Biochemist: The target is a bacterial S23 ribosomal protein: MVKELVRKHQDLEIYKMAFDMAMQIFELSKKFPVEERYSLTDQIRRSDAPNVANASLSRSVCANLAEAWRKRRYEAAFVAKLNDCESEAAETQTWIEFSVKCGYLDVEIGRELYGTYNQILSGLVNMINHSESWLMKH

The starting binder is an 85-residue minibinder: MSEEVLDEIEELMDEFKDIIKRVIERTGGKLDPKSVRRRAKFAARMAFLYIRKQHPDVDDEELKKVLKKLYEDMLSELLDFVKKR

Computed backbone of the complex, before any changes:
């Protein structure tokens, strides 16, 4: 068989990293008091709440990567979904930077998360640049 | 609200703006306007939550009004910054 050790999207190193990051972000987001988050979310709901968007962004990287994996029969669709993953990983990095600036996230933890997203971004670029090697054959 | 609180709000929004500018530079100026708007909106929302936590006596509607103006100024500046790339 031609593409041998990666049989499903969960085998991808960048997927494993993205999933681990999503789980860490979810756990870190629990540090806000529930009562404070509820009160602020209720008042800000009419102007959009950002805390739910943060968790959604990190999960979207995983979901879009899984979707890209299923579109490997058509290179344009595969690359388009990888571009979506790249965009969402970069937006998550922006959230990390804002969170560190506001003191919601420890600086050393923020550096680690940011660096892991750099590795994810690098892996996505590599997949895009070698997209033909990932395509499914008939 | 006090001048000190207003200064704090402006300083925070300026710091968020600088973060977004670095993202624009890293993309070679190719961050599309919709993505720029999402990040600017994100900045305003995070500033709102932060300032309310730090200064719970500040009126919510007054804070929203100040941040809406700063967001509009930020977005205008960032979109011009993208165009210059």
């Amino acid at each position: 068989m031609v593409k041998e050790l990666v049989r499903k999207h969960q085998d991808l190193e960048i997927y494993k990293m993205a999933f681990d990051m999503a789980m860490q972000i979810f756990e870190l987001s629990k540090k806000f008091p529930v009562e404070e988050r509820y009160s602020l979310t209720d008042q800000i709901r009419r102007s959009d709440a950002p805390n739910v968007a943060n968790a959604s962004l990190s999960r979207s990287v995983c979901a879009n990567l899984a979707e890209a994996w299923r579109k490997r029969r058509y290179e344009a669709a595969f690359v388009a979904k990888l571009n979506d993953c790249e965009s969402e990983a970069a937006e998550t990095q922006t959230w990390i930077e804002f969170s560190v600036k506001c003191g919601y996230l420890d600086v050393e933890i923020g550096r680690e998360l940011y660096g892991t997203y750099n590795q994810i971004l690098s892996g996505l670029v590599n997949m895009i640049n070698h997209s033909e090697s990932w395509l499914m054959k008939h | 609200m006090s001048e000190e609180v207003l200064d704090e709000i402006e300083e925070l929004m300026d710091e968020f703006k600088d973060i977004i500018k670095r993202v624009i530079e890293r993309t070679g100026g190719k961050l599309d306007p919709k993505s720029v708007r999402r990040r600017a909106k994100f900045a305003a929302r995070m500033a709102f939550l932060y300032i309310r936590k730090q200064h719970p006596d500040v009126d919510d509607e007054e804070l929203k009004k100040v941040l809406k103006k700063l967001y509009e100024d930020m977005l205008s500046e960032l979109l011009d910054f993208v165009k210059k790339r």

Where do they meet?

Structural biologist: The binder's first two helices cover a helical target surface around Thr94, Phe98 and Cys102, bordered by Glu91, Glu97 and a loop carrying Asp48 and Pro50. Every structure and outcome here is computed, with no binding measurements behind it. Changes are always in the binder, and the partners I name are the target's.

Biochemist: What about Arg45 to Gln in helix 2, with Lys64 to Arg in helix 3?

Structural biologist: Predicted affinity is about the same, so the start remains the parent sequence. Gln45 trades a salt bridge with Asp48 for a hydrogen bond to Arg37's backbone, while Arg64 bonds to Ser39's backbone.

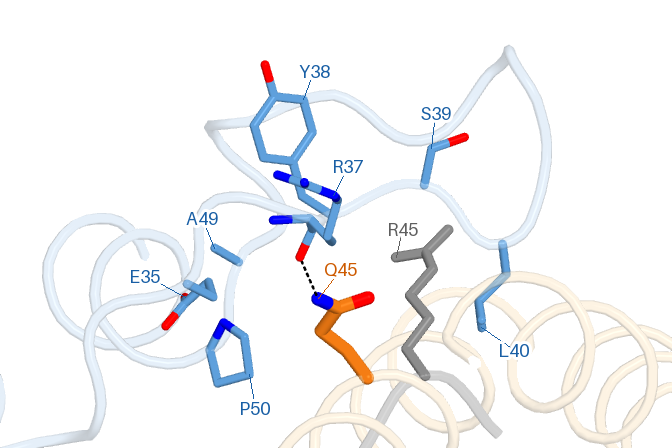
Arg45 to Gln near target Arg37, Tyr38 and Pro50, with the old side chain gray, the new orange and target residues blue. These views use one predicted model apiece and draw its polar contacts as dashes; the text counts only contacts that most of the models share.

Biochemist: And Ile20 to Lys, in helix 1?

Structural biologist: A large predicted loss, and we drop it. Ile20 rests against Phe98, where burying a charge is probably costly, though the candidate's placement is too uncertain to describe its contacts.

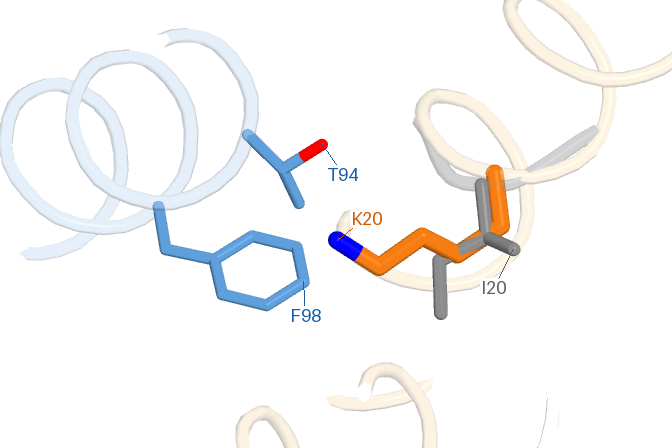
Ile20 to Lys, overlaid on the earlier pose, beside target Thr94 and Phe98.

Biochemist: How does Arg39 to Met fare in helix 2?

Structural biologist: It is predicted to bind far better and becomes the parent sequence. Methionine gives up arginine's salt bridge to Glu91 and hydrogen bond to Thr94, yet still lies against both. The binder shifts, bringing its Ile19 and Val23 onto Thr94. A nonpolar side chain apparently allows a closer fit.

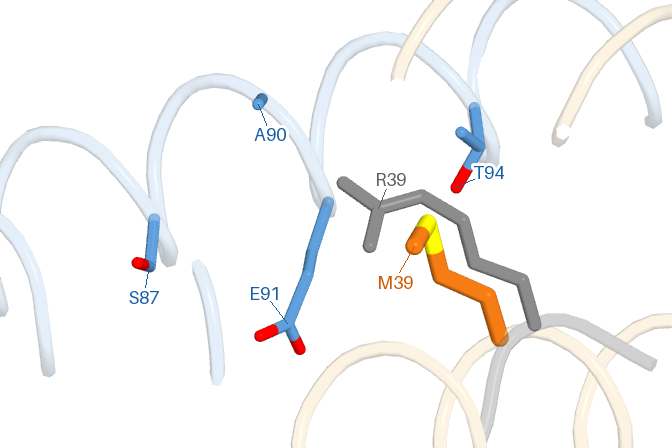
Arg39 to Met with target Ala90, Glu91 and Thr94.

Biochemist: Leu49 to Ile, farther along that helix?

Structural biologist: The modelled interaction holds steady, and leucine stays. Both isomers touch Pro50; isoleucine exchanges Glu35 for Pro33 and Tyr104.

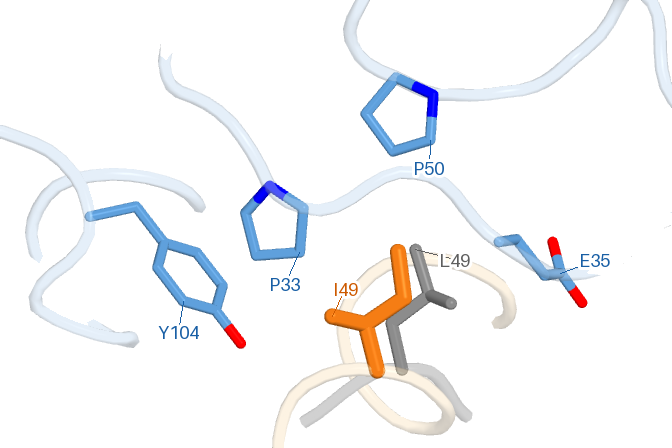
Leu49 to Ile among target Pro33, Glu35, Pro50 and Tyr104.

Biochemist: Suppose we combine Leu31 to Ile in the loop, Ser35 to Lys in helix 2 and Lys68 to Leu in helix 3.

Structural biologist: That is computed to be neutral and isn't kept. Lys35 replaces a hydrogen bond to Glu91 with a salt bridge to Glu88, Ile31 loosens its contact with Ser87, and Leu68 reaches Thr41.

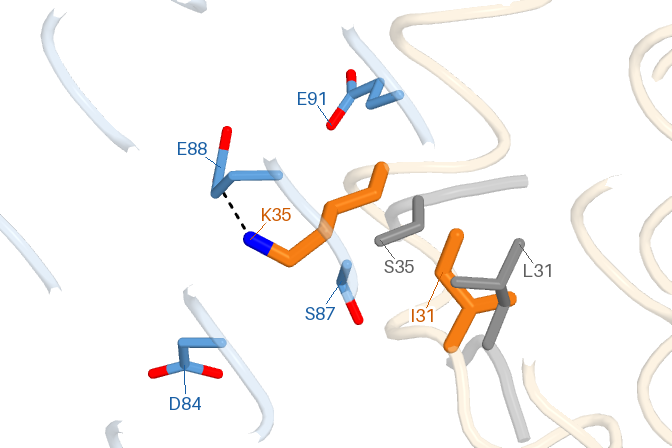
Ser35 to Lys and Leu31 to Ile near target Ser87, Glu88 and Glu91.

Biochemist: Glu15 to Asp, Phe48 to Tyr and Lys64 to Arg, one per helix?

Structural biologist: Predicted affinity hardly moves, nor does the parent sequence change. Asp15 preserves the salt bridge to Lys101, and Arg64 the contact with Leu40. Tyr48 leaves Leu40 and only grazes Glu35.

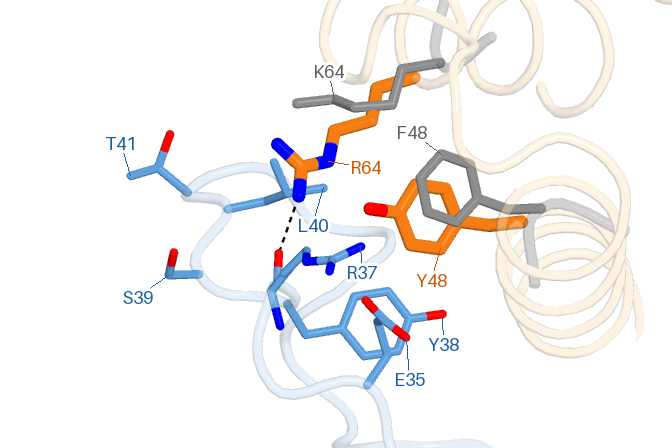
Lys64 to Arg and Phe48 to Tyr near target Glu35 and Leu40.

Biochemist: What does Arg26 to Gln do at the end of helix 1?

Structural biologist: The modelled interaction gets stronger, so we carry it forward. Arginine hydrogen-bonds to Gln93; glutamine also engages Tyr114 and Asn118. Its amide both donates and accepts hydrogen bonds, which may suit this polar patch.

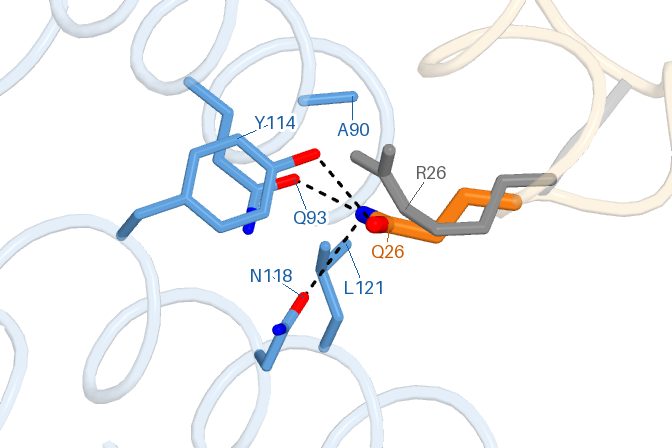
Arg26 to Gln with target Gln93, Tyr114 and Asn118.

Biochemist: Take Val23 to Leu in helix 1, with Ser35 to Arg and Met46 to Tyr in helix 2.

Structural biologist: Predicted affinity is much lower, and we keep none. Leu23 retains valine's partners, Arg35 pairs with Glu88 and Glu91, and Tyr46 adds hydrogen bonds to Asn54 and Ser99 beside Phe98. Binder Gln26 loses Gln93. These mostly richer contacts don't explain the loss.

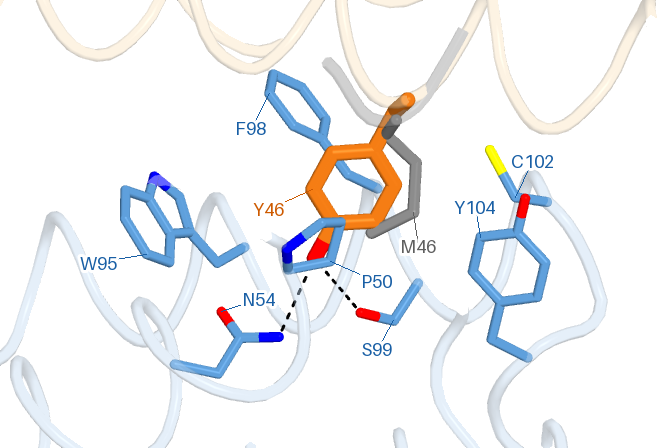
Met46 to Tyr among target Asn54, Phe98, Ser99 and Tyr104.

Biochemist: And Val23 to Gln with Met46 to Phe?

Structural biologist: A predicted gain, giving a new parent sequence. Gln23 leaves Thr94 and hydrogen-bonds to Gln93, which binder Gln26 releases. Phe46 keeps methionine's partners, Phe98 and Tyr104, and adds Trp95, Ser99 and Cys102. The ring plausibly fills this aromatic pocket better, but either change could be responsible.

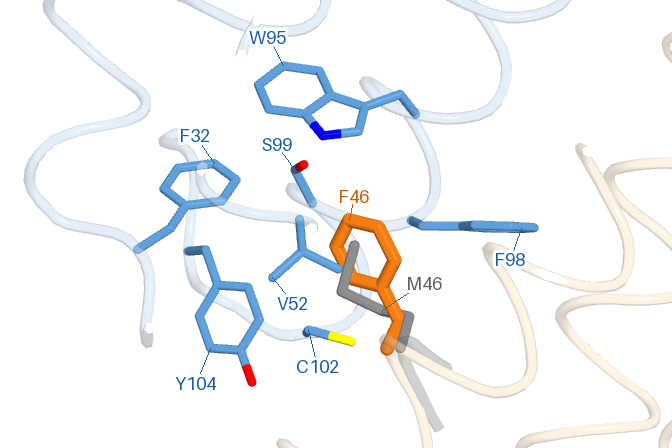
Met46 to Phe among target Trp95, Phe98, Cys102 and Tyr104.

Biochemist: How about Leu49 to Ile, Tyr50 to Arg and Lys53 to Glu, all in helix 2?

Structural biologist: The candidate is predicted to bind about equally and is set aside. Ile49 adds Glu35 and Val52, Arg50 stays against Cys102 and bonds to its backbone, and Glu53 hydrogen-bonds to Tyr104. Meanwhile, binder Arg38 loses a salt bridge to Glu88.

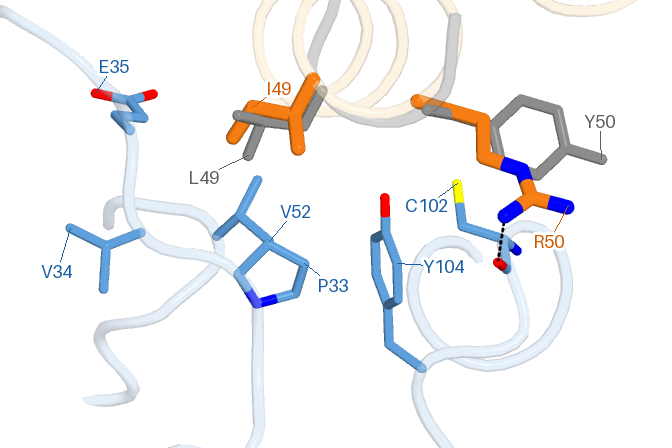
Leu49 to Ile and Tyr50 to Arg near target Glu35, Val52 and Cys102.

Biochemist: Leu31 to Ile, plus Phe42 to Trp and Phe46 to Val in helix 2?

Structural biologist: The modelled interaction gets weaker, so the parent sequence stands. Trp42 keeps Leu57 and Phe98 and bonds to Asp48's backbone, while Val46 loses Trp95, Ser99 and Tyr104. Ile31 only brushes Ser87. An underfilled pocket or tryptophan's bulk could be the cause.

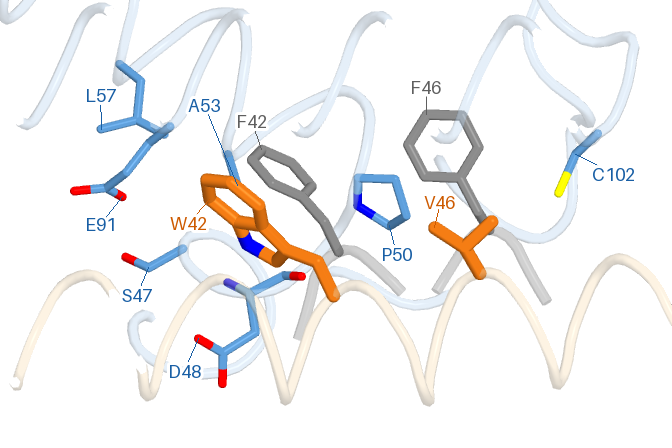
Phe42 to Trp and Phe46 to Val near target Asp48, Leu57 and Cys102.

Biochemist: What of Gly28 to Pro in the loop, with Phe42 to Met and Ala43 to Met in helix 2?

Structural biologist: The combination is computed to be favorable and becomes the parent sequence. Pro28 meets Leu121 and Val125, where glycine had no lasting contact. Met42 moves from Leu57 to Thr94 and Trp95, and both methionines touch Phe98, as their predecessors did. Broader nonpolar contact probably helps, though the credit can't be divided.

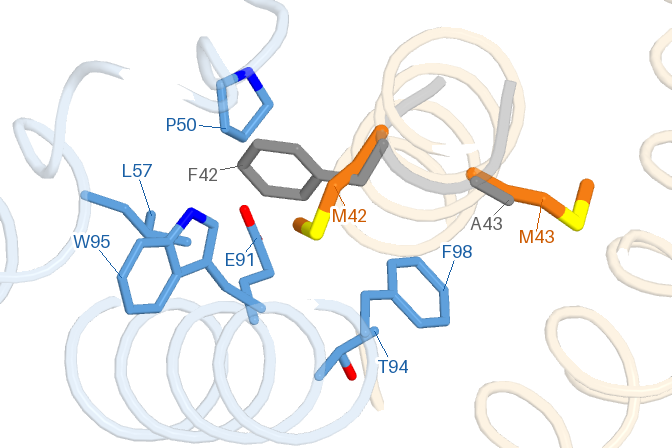
Phe42 to Met and Ala43 to Met beside target Thr94, Trp95 and Phe98.

Biochemist: Leu12 to Ile, in helix 1?

Structural biologist: Predicted affinity is essentially unchanged, and we retain leucine. Isoleucine merely firms up a faint contact with Lys101.

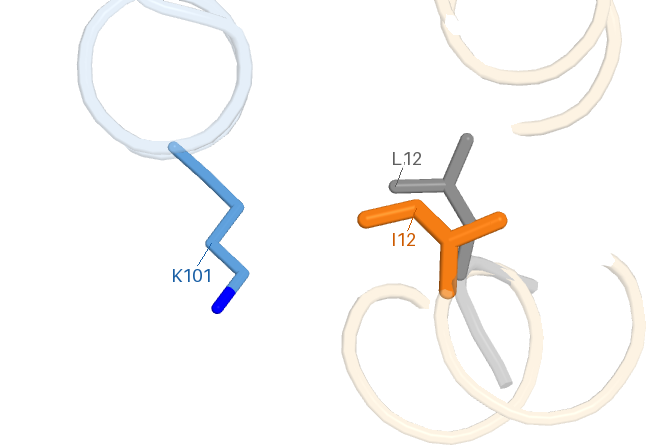
Leu12 to Ile beside target Lys101.

Biochemist: Phe16 to Val in helix 1, with Arg52 to Tyr in helix 2?

Structural biologist: That is predicted to bind far worse and is discarded. Val16 keeps Phe98 but loses Lys101 and Cys102, and binder Ile20 and Met42 come off Phe98. Tyr52 gains Arg37. Removing the ring likely loosens the core, although that change isn't isolated.

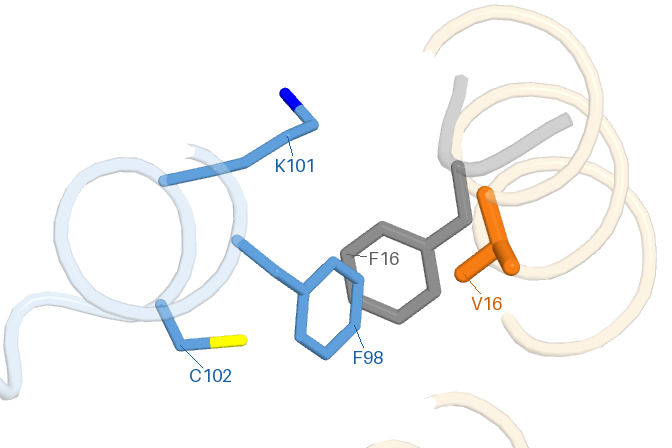
Phe16 to Val with target Phe98, Lys101 and Cys102.

Biochemist: And Lys41 to Asn in helix 2, with Lys64 to Ala?

Structural biologist: There is no appreciable predicted difference, so neither is adopted. Asn41 removes a positive charge near target Arg46 and hydrogen-bonds to Ser47. Ala64 touches Gln43 instead of Leu40.

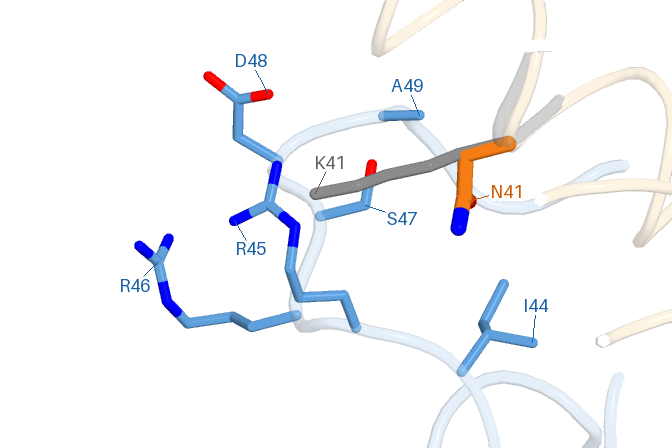
Lys41 to Asn near target Arg46, Ser47 and Ala49.

Biochemist: What happens with Glu15 to Asp, Arg45 to Lys and Tyr50 to Arg?

Structural biologist: Modelled binding stays level, and the parent sequence stays too. Asp15 holds Lys101, and Arg50 again bonds to Cys102's backbone. Lys45 hydrogen-bonds to Asn51 and Ala49's backbone, which arginine only skims. Such bonds may simply replace bonds to water.

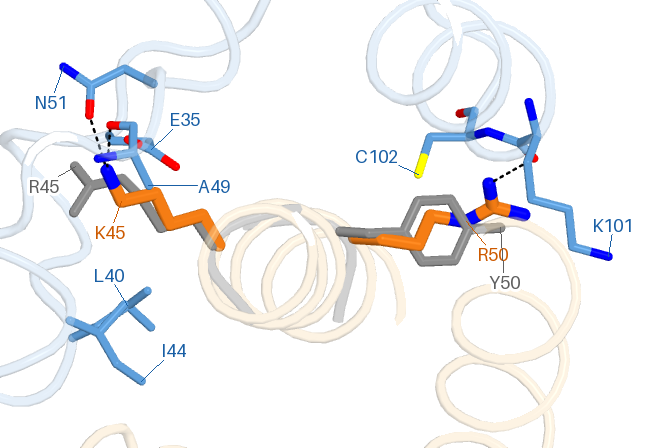
Arg45 to Lys and Tyr50 to Arg near target Ala49, Asn51 and Cys102.

Biochemist: Phe16 to Val, Gln23 to Met and Met42 to Ile?

Structural biologist: The predicted loss is large, and the candidate is dropped. Val16 again loses Lys101 and Cys102, Met23 cannot keep the hydrogen bond to Gln93, and Ile42 leaves Thr94, Trp95 and Phe98. The binder shifts, and its Ile20 loses Phe98. Both Val16 candidates suggest that the ring matters.

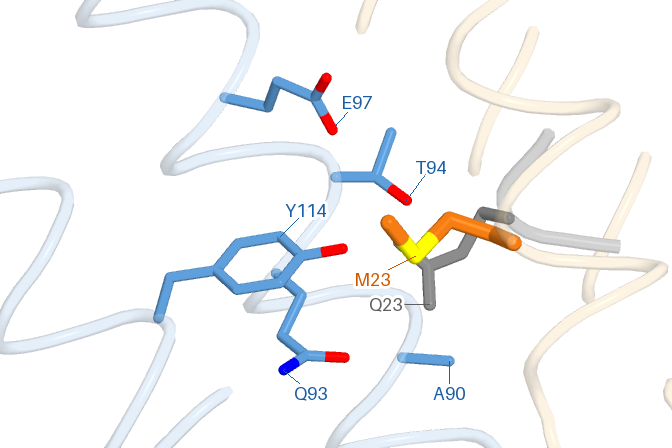
Gln23 to Met near target Ala90, Gln93 and Tyr114.

Biochemist: Phe48 to Gln, in helix 2?

Structural biologist: It is computed to make little difference and isn't kept. Glutamine loses the contact with Leu40, which therefore seems dispensable.

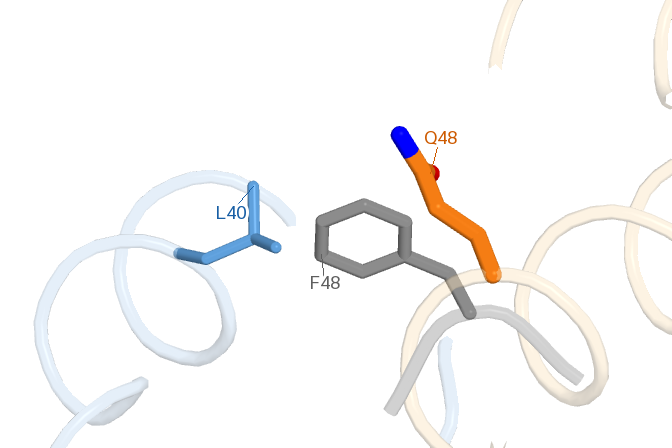
Phe48 to Gln beside target Leu40.

Biochemist: Which design is best overall?

Structural biologist: The one carrying Gln23, Gln26, Pro28, Met39, Met42, Met43 and Phe46. It is predicted to bind far better than the start, with a confidently modelled interface: MSEEVLDEIEELMDEFKDIIKRQIEQTPGKLDPKSVRRMAKMMARFAFLYIRKQHPDVDDEELKKVLKKLYEDMLSELLDFVKKR

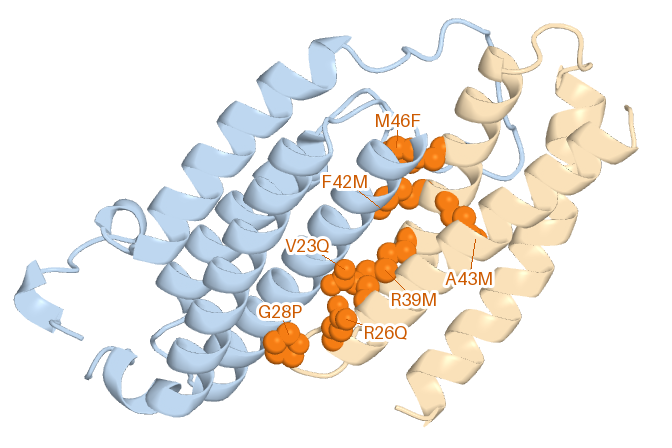
The final complex, target pale blue and binder pale orange, with side chains that differ from the start as orange spheres.

Biochemist: So what does this target want?

Structural biologist: The predictions favor a nonpolar core around target Thr94, Trp95, Phe98 and Cys102, supplied by binder Phe16, Ile20, Met39, Met42, Met43 and Phe46. Beside it, they favor binder glutamines at 23 and 26 for the Gln93 and Tyr114 patch, and Pro28 against Leu121 and Val125. Among the gains, only Met39 and Gln26 are supported individually. The predictions argue against a charge at 20 or 39 and, less conclusively, against shrinking the rings at 16 and 46. Swaps at binder positions 41, 45, 48, 49, 50 and 64 bring little predicted benefit, even when they add hydrogen bonds.